User: Here are two chains. The target is a bacterial thioredoxin, a small redox protein:
MVEVITEQNFDKVVMGADLPVLVDFYATWCGPCKQMAPVIEELSEDLEGKALFGKVNVDENINLAQRYKIMQVPTFLFVKDGKVMSRETGGISKEELAEELGVWL
The binder is a nanobody, numbered straight along the chain as shown:
DVQLVESGGGLVQPGGSLRLSCAASESVRLTGPVAWYRQGPGEQRELVAVISYSGFMSYADSVKGRFTISRDNAKNMVYLLMSNLRPEDTAVYYCNRLNAEPWGQGTQVTVSS

Co-folded model of the target and the binder:
Amino acid sequence: MVEVITEQNFDKVVMGADLPVLVDFYATWCGPCKQMAPVIEELSEDLEGKALFGKVNVDENINLAQRYKIMQVPTFLFVKDGKVMSRETGGISKEELAEELGVWL
Amino acid sequence: DVQLVESGGGLVQPGGSLRLSCAASESVRLTGPVAWYRQGPGEQRELVAVISYSGFMSYADSVKGRFTISRDNAKNMVYLLMSNLRPEDTAVYYCNRLNAEPWGQGTQVTVSS
């Protein structure tokens, strides 16, 4: 399951999580974001109980996007223990996402 | 309906660079996402890059890392900086509001040695 993240719940859901979190910053007009959405959903099912997954609409959460210097979509943040461990920008494969997230599991 | 005017195309050698410009007609402000598209010989028009009014950007995989879309909201302009050009980038390039009509005449980019 991919949770909807906003400025209102980001700190609780992402920064306060007991598991690593992958955060997908996206826009509704973004083709690669749309292609990545089913990939992220599938990965969230594969890693249920091991990692958490969230998505942020940058157009509805401009301040949050600015706080993390998000300029290009999609951008994936990997968060563990309340810290941003790494990020990836642009469309990437399910295998690359799983590998990157696996570093932090 | 707003028609945008493309300019800046030309003949360039492989590895070269060009900057395309996209202007709206004089009285129209671009307040939404603007996209660059391209259509090569015998091909369908394909999306190349999008930039939102707030400056968020997205790119097709085929141009990621080589092309940069930008906008100047004060000048009502959108640009596409194309770097490290390849022969397969040869196409007519069009700009438009995302998913909108009508289309301009486009600007021809030809990459050939």
């Amino acid at each position: 399951m991919v949770e909807v993240i906003t400025e209102q719940n980001f700190d609780k859901v992402v920064m306060g999580a007991d598991l690593p979190v992958l955060v997908d910053f996206y826009a509704t007009w973004c083709g690669p974001c749309k292609q990545m959405a089913p990939v992220i959903e599938e990965l969230s099912e594969d890693l249920e109980g091991k990692a958490l997954f969230g998505k942020v609409n940058v157009d509805e959460n401009i301040n949050l996007a600015q706080r993390y210097k998000i300029m290009q979509v999609p951008t994936f943040l990997f968060v563990k223990d309340g810290k941003v461990m790494s990020r990836e920008t642009g469309g990437i494969s399910k295998e690359e996402l799983a590998e990157e997230l696996g570093v932090w599991l | 309906d707003v028609q945008l005017v493309e300019s800046g195309g030309g003949l360039v050698q492989p590895g070269g660079s060009l900057r395309l410009s996209c202007a709206a007609s004089e009285s129209v402000r671009l307040t939404g996402p603007v996209a660059w598209y391209r259509q090569g010989p015998g091909e369908q028009r394909e999306l190349v890059a999008v930039i939102s009014y707030s400056g968020f950007m997205s790119y097709a995989d085929s141009v990621k890392g080589r092309f940069t879309i930008s906008r100047d909201n004060a000048k009502n302009m959108v640009y596409l900086l194309m770097s490290n050009l390849r022969p397969e980038d040869t196409a007519v390039y069009y700009c438009n509001r995302l998913n909108a009509e009508p289309w301009g005449q486009g600007t021809q980019v030809t990459v050939s040695s």
Where do they meet?

Expert: Everything here, structures and outcomes alike, is computed rather than measured. In the modelled complex, the nanobody's second loop, CDR2, does most of the work. Its F56 sits among the target's W29, V58, A65, I70 and M71. M57 pairs backbone to backbone with the target's M71 and V73, and its side chain rests on M71. V50 and S52 lie against the target's W29, S58 touches W29 and C30, and Y59 covers Q72. P33 in CDR1 and L98 in CDR3 also reach W29, while framework K64 hydrogen-bonds to the backbone of the target's G91. This design is the first template.

User: Take the P33D/V50I mutant. Both positions lie against the target's W29. How does it fare?

Expert: It scores far below the template, which stays. The model no longer places either residue reliably, so the new contacts can't be read. A plausible reason is that D33 puts a charge where a nonpolar proline met an aromatic ring, though the pair of swaps can't be separated.

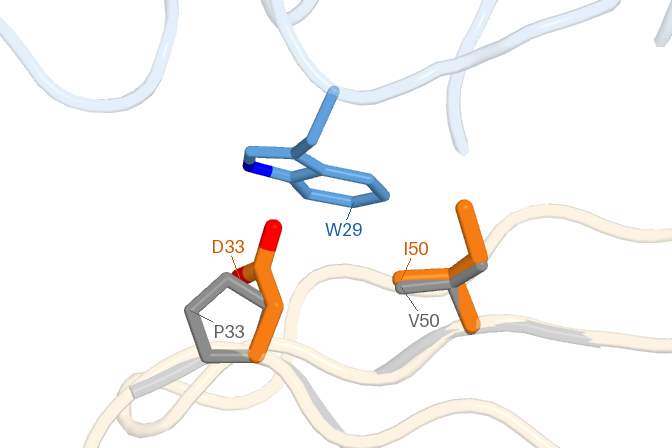
P33D/V50I laid onto the template's pose beside the target's W29, with old side chains gray, new ones orange and target residues blue. The close-ups each come from a single predicted structure, whose polar contacts are dashed; the description keeps to bonds found in a majority of the models.

User: What about Y53E/Y59F, also in CDR2?

Expert: This mutant is computed to be favorable, a clear step up, and becomes the template with both swaps. F59 still covers the target's Q72, as Y59 did, and position 53 has no steady target contact before or after. The contacts therefore don't explain the gain or say which swap brings it.

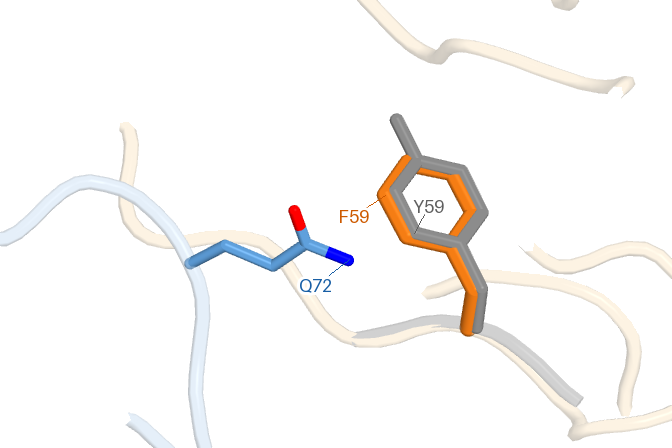
Y59F beside the target's Q72.

User: Next, S52G/F56R. That trims a small side chain near W29 and puts arginine at the centre of the site. What happens?

Expert: It is expected to be a much weaker binder, so the template is unchanged. S52 rested on the target's W29 and F56 on five residues; with both swapped, no dependable placement remains. Arginine's charge probably suits those largely nonpolar surroundings badly, but the loss of S52 may contribute.

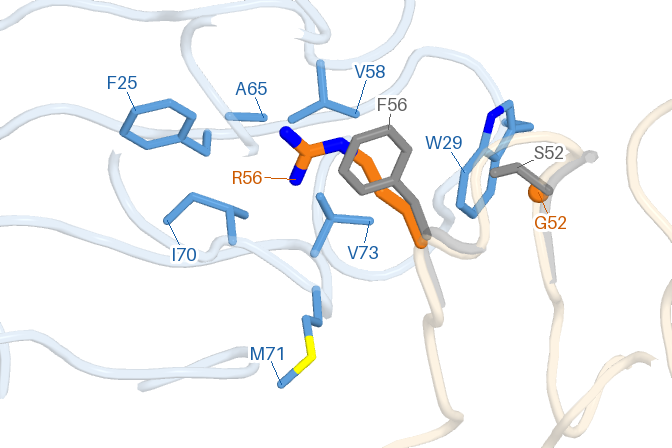
S52G/F56R laid onto the template's pose, near target residues including W29, V58, A65, I70 and M71.

User: And a gentler set, V50I/F56Y/S58N/F59L?

Expert: Gentle or not, it falls far below the template, which is kept. The model loses its grip on all four positions, which had covered the target's W29, its nonpolar pocket and Q72. Tyrosine's added hydroxyl may be unwelcome in that pocket, but four simultaneous swaps leave the cause open.

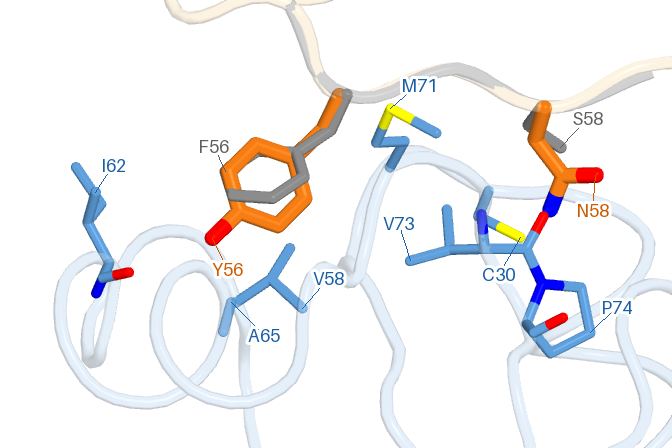
F56Y and S58N laid onto the template's pose, near target residues including C30, V58, A65 and M71.

User: Try the edges instead: F59Q/L98R. Does arginine help in CDR3?

Expert: The mutant is computed to be unfavorable, and the template stands. R98 gives up L98's packing on the target's W29 for a hydrogen bond to that residue's backbone, while Q59 makes only slight contact with Q72 and P32. Elsewhere, M57 loses its packing on M71, S58 its contact with W29, and K64 its bond to G91. Repulsion between R98 and the target's nearby K34, both positively charged, may be part of the cost.

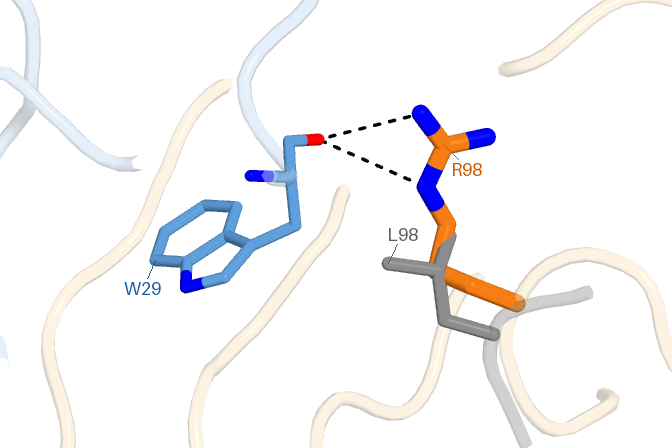
L98R beside the target's W29.

User: How about G55D/F56R, with opposite charges side by side?

Expert: It scores far below the template, which doesn't change. G55 had only grazed the target's M71, whereas F56 filled the pocket; neither replacement is placed with confidence. Again, a charged side chain seems a poor match for nonpolar neighbours, although D55 could share the blame.

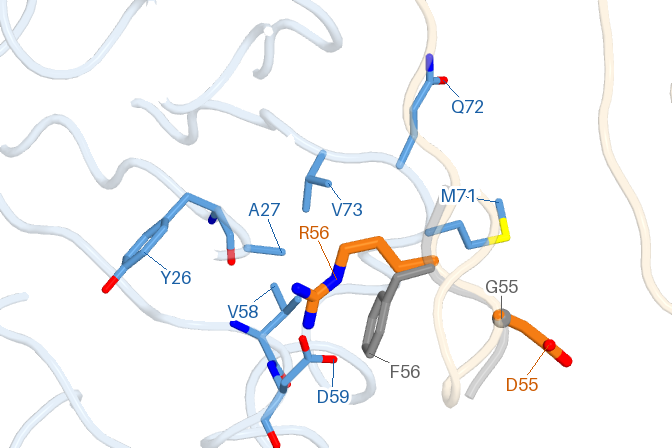
G55D/F56R laid onto the template's pose, near target residues including V58, M71, Q72 and V73.

User: Then P33N/L98M, two swaps facing W29?

Expert: This one is level with the template, so neither swap is carried forward. In the current template P33 only grazes the target's W29, and N33 does the same. M98 touches W29 more lightly than L98 did. Methionine is still nonpolar, which may be why so little changes.

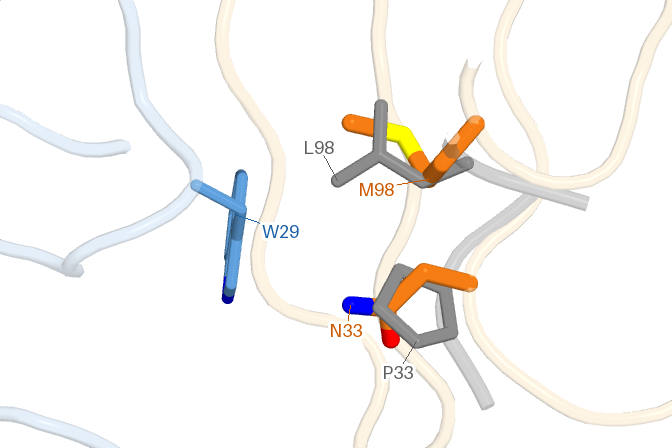
P33N/L98M beside the target's W29.

User: What does P33A/S54R/S58T/F59Y do?

Expert: It is expected to be a far weaker binder, and the template remains, even though several contacts grow. R54 now packs on the target's I62, and T58 adds V73 to W29 and C30, with a side-chain hydrogen bond to V73's backbone. Y59 keeps Q72, while A33 loses the faint touch on W29. The whole pose also shifts, and the contacts alone don't explain so large a drop.

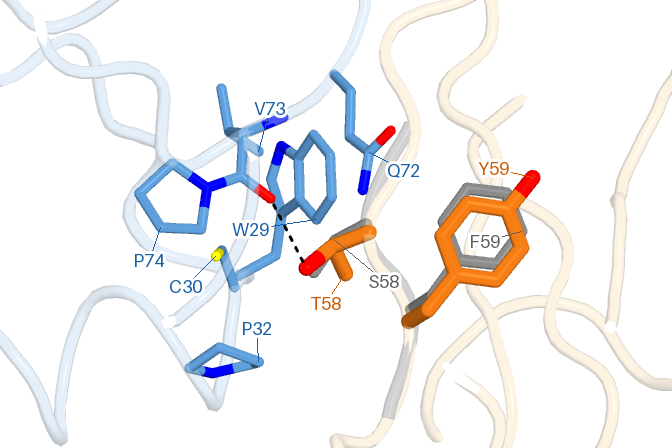
S58T and F59Y near target residues including W29, C30, Q72 and V73.

User: Suppose the loop gets bulkier: P33V/G55R/M57F/S58I?

Expert: The bulkier mutant scores below the template, which is retained. V33 packs on the target's W29, F57 keeps the backbone pairing and adds Q72, and I58 adds V73. R55 still only grazes M71. Against that, F59 lets go of Q72 and K64 loses its bond to G91. The added bulk may disturb those neighbours, but no single swap can be singled out.

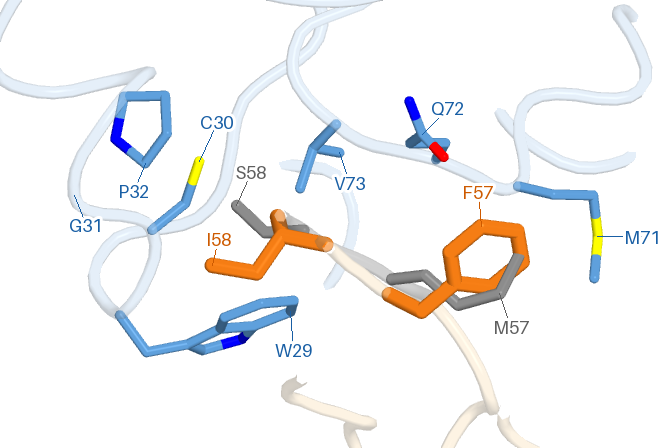
M57F and S58I near target residues including W29, C30, M71, Q72 and V73.

User: Does tyrosine at 56 do any better in F56Y/S58V?

Expert: No: the pair is computed to be strongly unfavorable, and the template keeps F56 and S58. Y56 retains the target's W29, V58, I70 and M71 but loses A65. V58 in the binder gains P32, and K64 moves its hydrogen bond from G91's backbone to T89's. A polar hydroxyl near nonpolar side chains is one likely cost, though S58V may add its own.

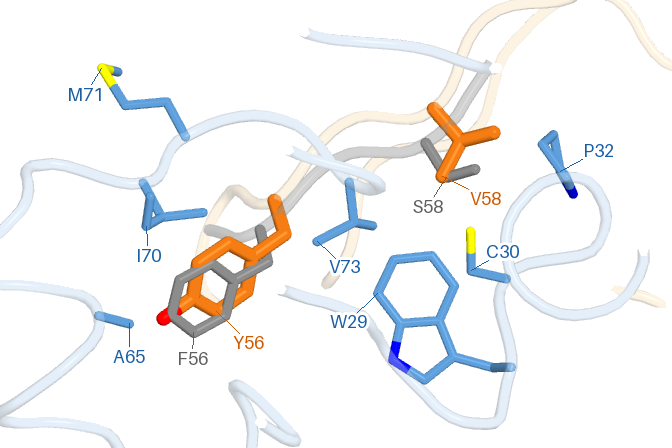
F56Y/S58V near target residues including W29, C30, A65, I70 and M71.

User: V50I/M57N, then. Does the backbone pairing survive?

Expert: It survives, yet the mutant is expected to be a weaker binder and the template holds. N57 keeps its backbone bonds to the target's M71 and V73, but its side chain packs on Q72 instead of M71. I50 still meets W29, while S58 and L98 lose their packing there. F56 gains I62, and S58 gains a bond to V73's backbone. Replacing nonpolar methionine with polar asparagine beside M71 may explain some of the loss.

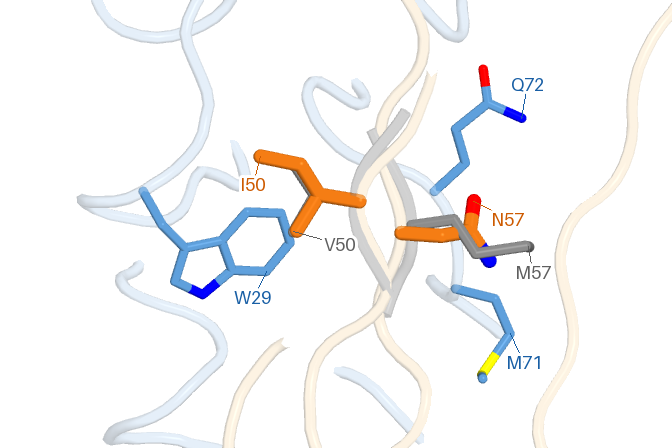
V50I/M57N near the target's W29, M71 and Q72.

User: If 56 likes an aromatic ring, what about a larger one, in F56W/L98I?

Expert: Larger scores far below, so the template stays put. W56 keeps the target's W29, V58 and A65 but loses I70 and M71. I98 only skims W29, and S58 no longer packs there. Tryptophan may simply be too big for this pocket, with L98I a possible contributor.

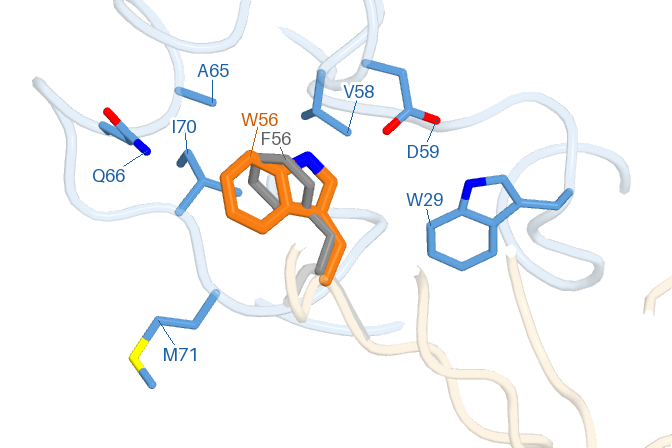
F56W near target residues including W29, V58, A65, I70 and M71.

User: And a nonaromatic side chain there, with S52A/S54R/G55K/F56L?

Expert: That mutant is computed to be highly unfavorable, and the template is not replaced. L56 loses the target's A65 but reaches Q72 and V73. A52 still packs on W29, and R54 and K55 make only glancing contact with I62 and M71. The pose shifts as well. Leucine lacks phenylalanine's flat ring, a possible factor among four swaps.

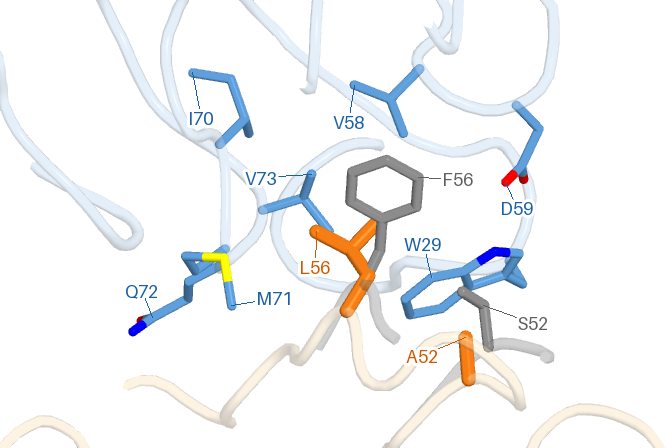
S52A and F56L near target residues including W29, V58, I70, M71 and V73.

User: Now L30I/P33L/S54A/N99D, which leaves 56 alone?

Expert: It scores above the template, a clear gain, and all four swaps go into the new one. L33 packs on the target's W29, where P33 only grazed it; a larger nonpolar side chain plausibly suits that ring. L98 loses its own packing on W29, and A54 gives up a faint touch on I62. Positions 30 and 99 have no steady contact before or after, so the share of each swap is unknown.

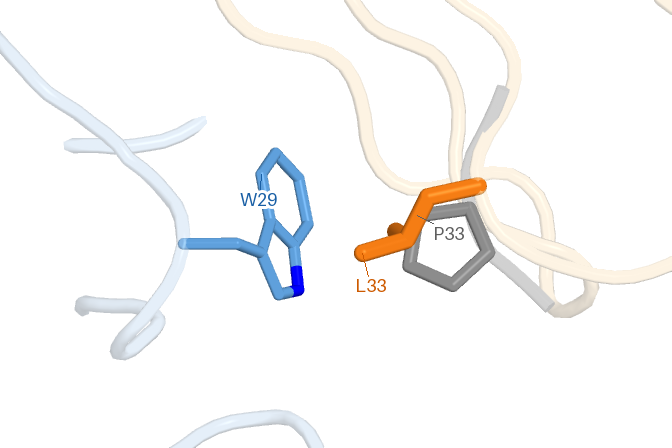
P33L beside the target's W29.

User: On that template, what does G55I/F56I do?

Expert: The double isoleucine is expected to be a weaker binder, leaving the template as it is. I56 keeps the target's W29 and V58 and picks up Q72 and V73, but loses A65, I70 and M71. I55 grazes M71 as G55 did, and K64 gains packing on G90. Isoleucine is nonpolar but not aromatic, which may be why it can't fully stand in for F56.

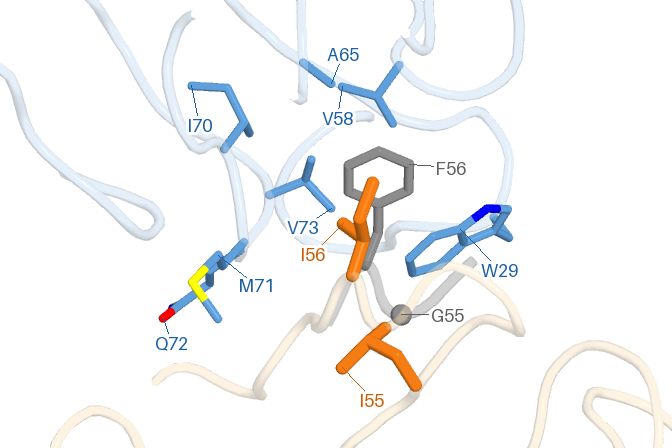
G55I/F56I near target residues including W29, V58, A65, I70 and M71.

User: And L33Y/V50S/F56V/S58G?

Expert: It falls far below the template, which is unchanged. All four positions had packed on the target's W29, and none is now placed with confidence. Three of the swaps shrink the side chain, so lost nonpolar cover is a reasonable guess, though not a separable one.

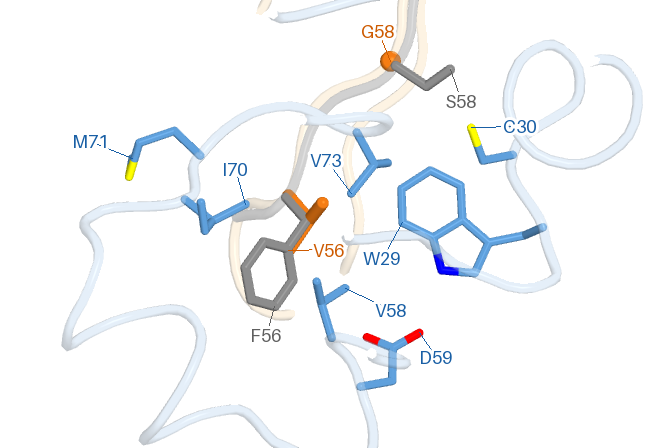
F56V and S58G laid onto the template's pose, near target residues including W29, C30, V58, I70 and M71.

User: So which design is best overall?

Expert: The template that took up L30I/P33L/S54A/N99D, on top of Y53E/Y59F. It scores far above the starting nanobody, with moderate confidence in its modelled interface:
DVQLVESGGGLVQPGGSLRLSCAASESVRITGLVAWYRQGPGEQRELVAVISEAGFMSFADSVKGRFTISRDNAKNMVYLLMSNLRPEDTAVYYCNRLDAEPWGQGTQVTVSS

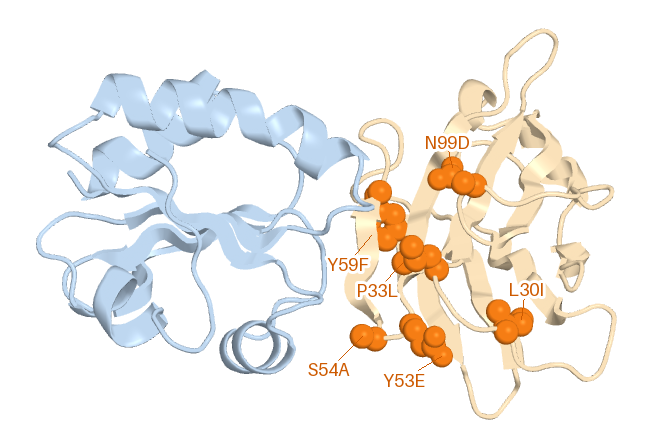
The whole final complex, with the target pale blue, the binder pale orange and the side chains that differ from the start shown as orange spheres.

User: What does this target want from a binder?

Expert: The predictions favor phenylalanine at 56, set among the target's W29, V58, A65, I70 and M71. Arginine, tyrosine, tryptophan, leucine, isoleucine and valine all score lower there, though always alongside other swaps. Charge is best avoided at this spot: both arginine mutants lose a dependable pose.

Around W29, the predictions favor leucine at 33, valine at 50 and serine at 52 and 58. Every alternative tried at 50, 52 or 58 comes in a mutant that scores lower, but never alone. At 98, leucine or methionine seems acceptable, while arginine near the target's K34 looks risky.

At 57, methionine suits M71, and the backbone pairing with M71 and V73 is worth keeping. At 59, phenylalanine over Q72 is the favored choice. K64, never swapped, offers a useful bond to G91's backbone.

The swaps at 30, 53, 54 and 99 travel with gains the contacts don't explain, so they are worth keeping but not worth turning into rules.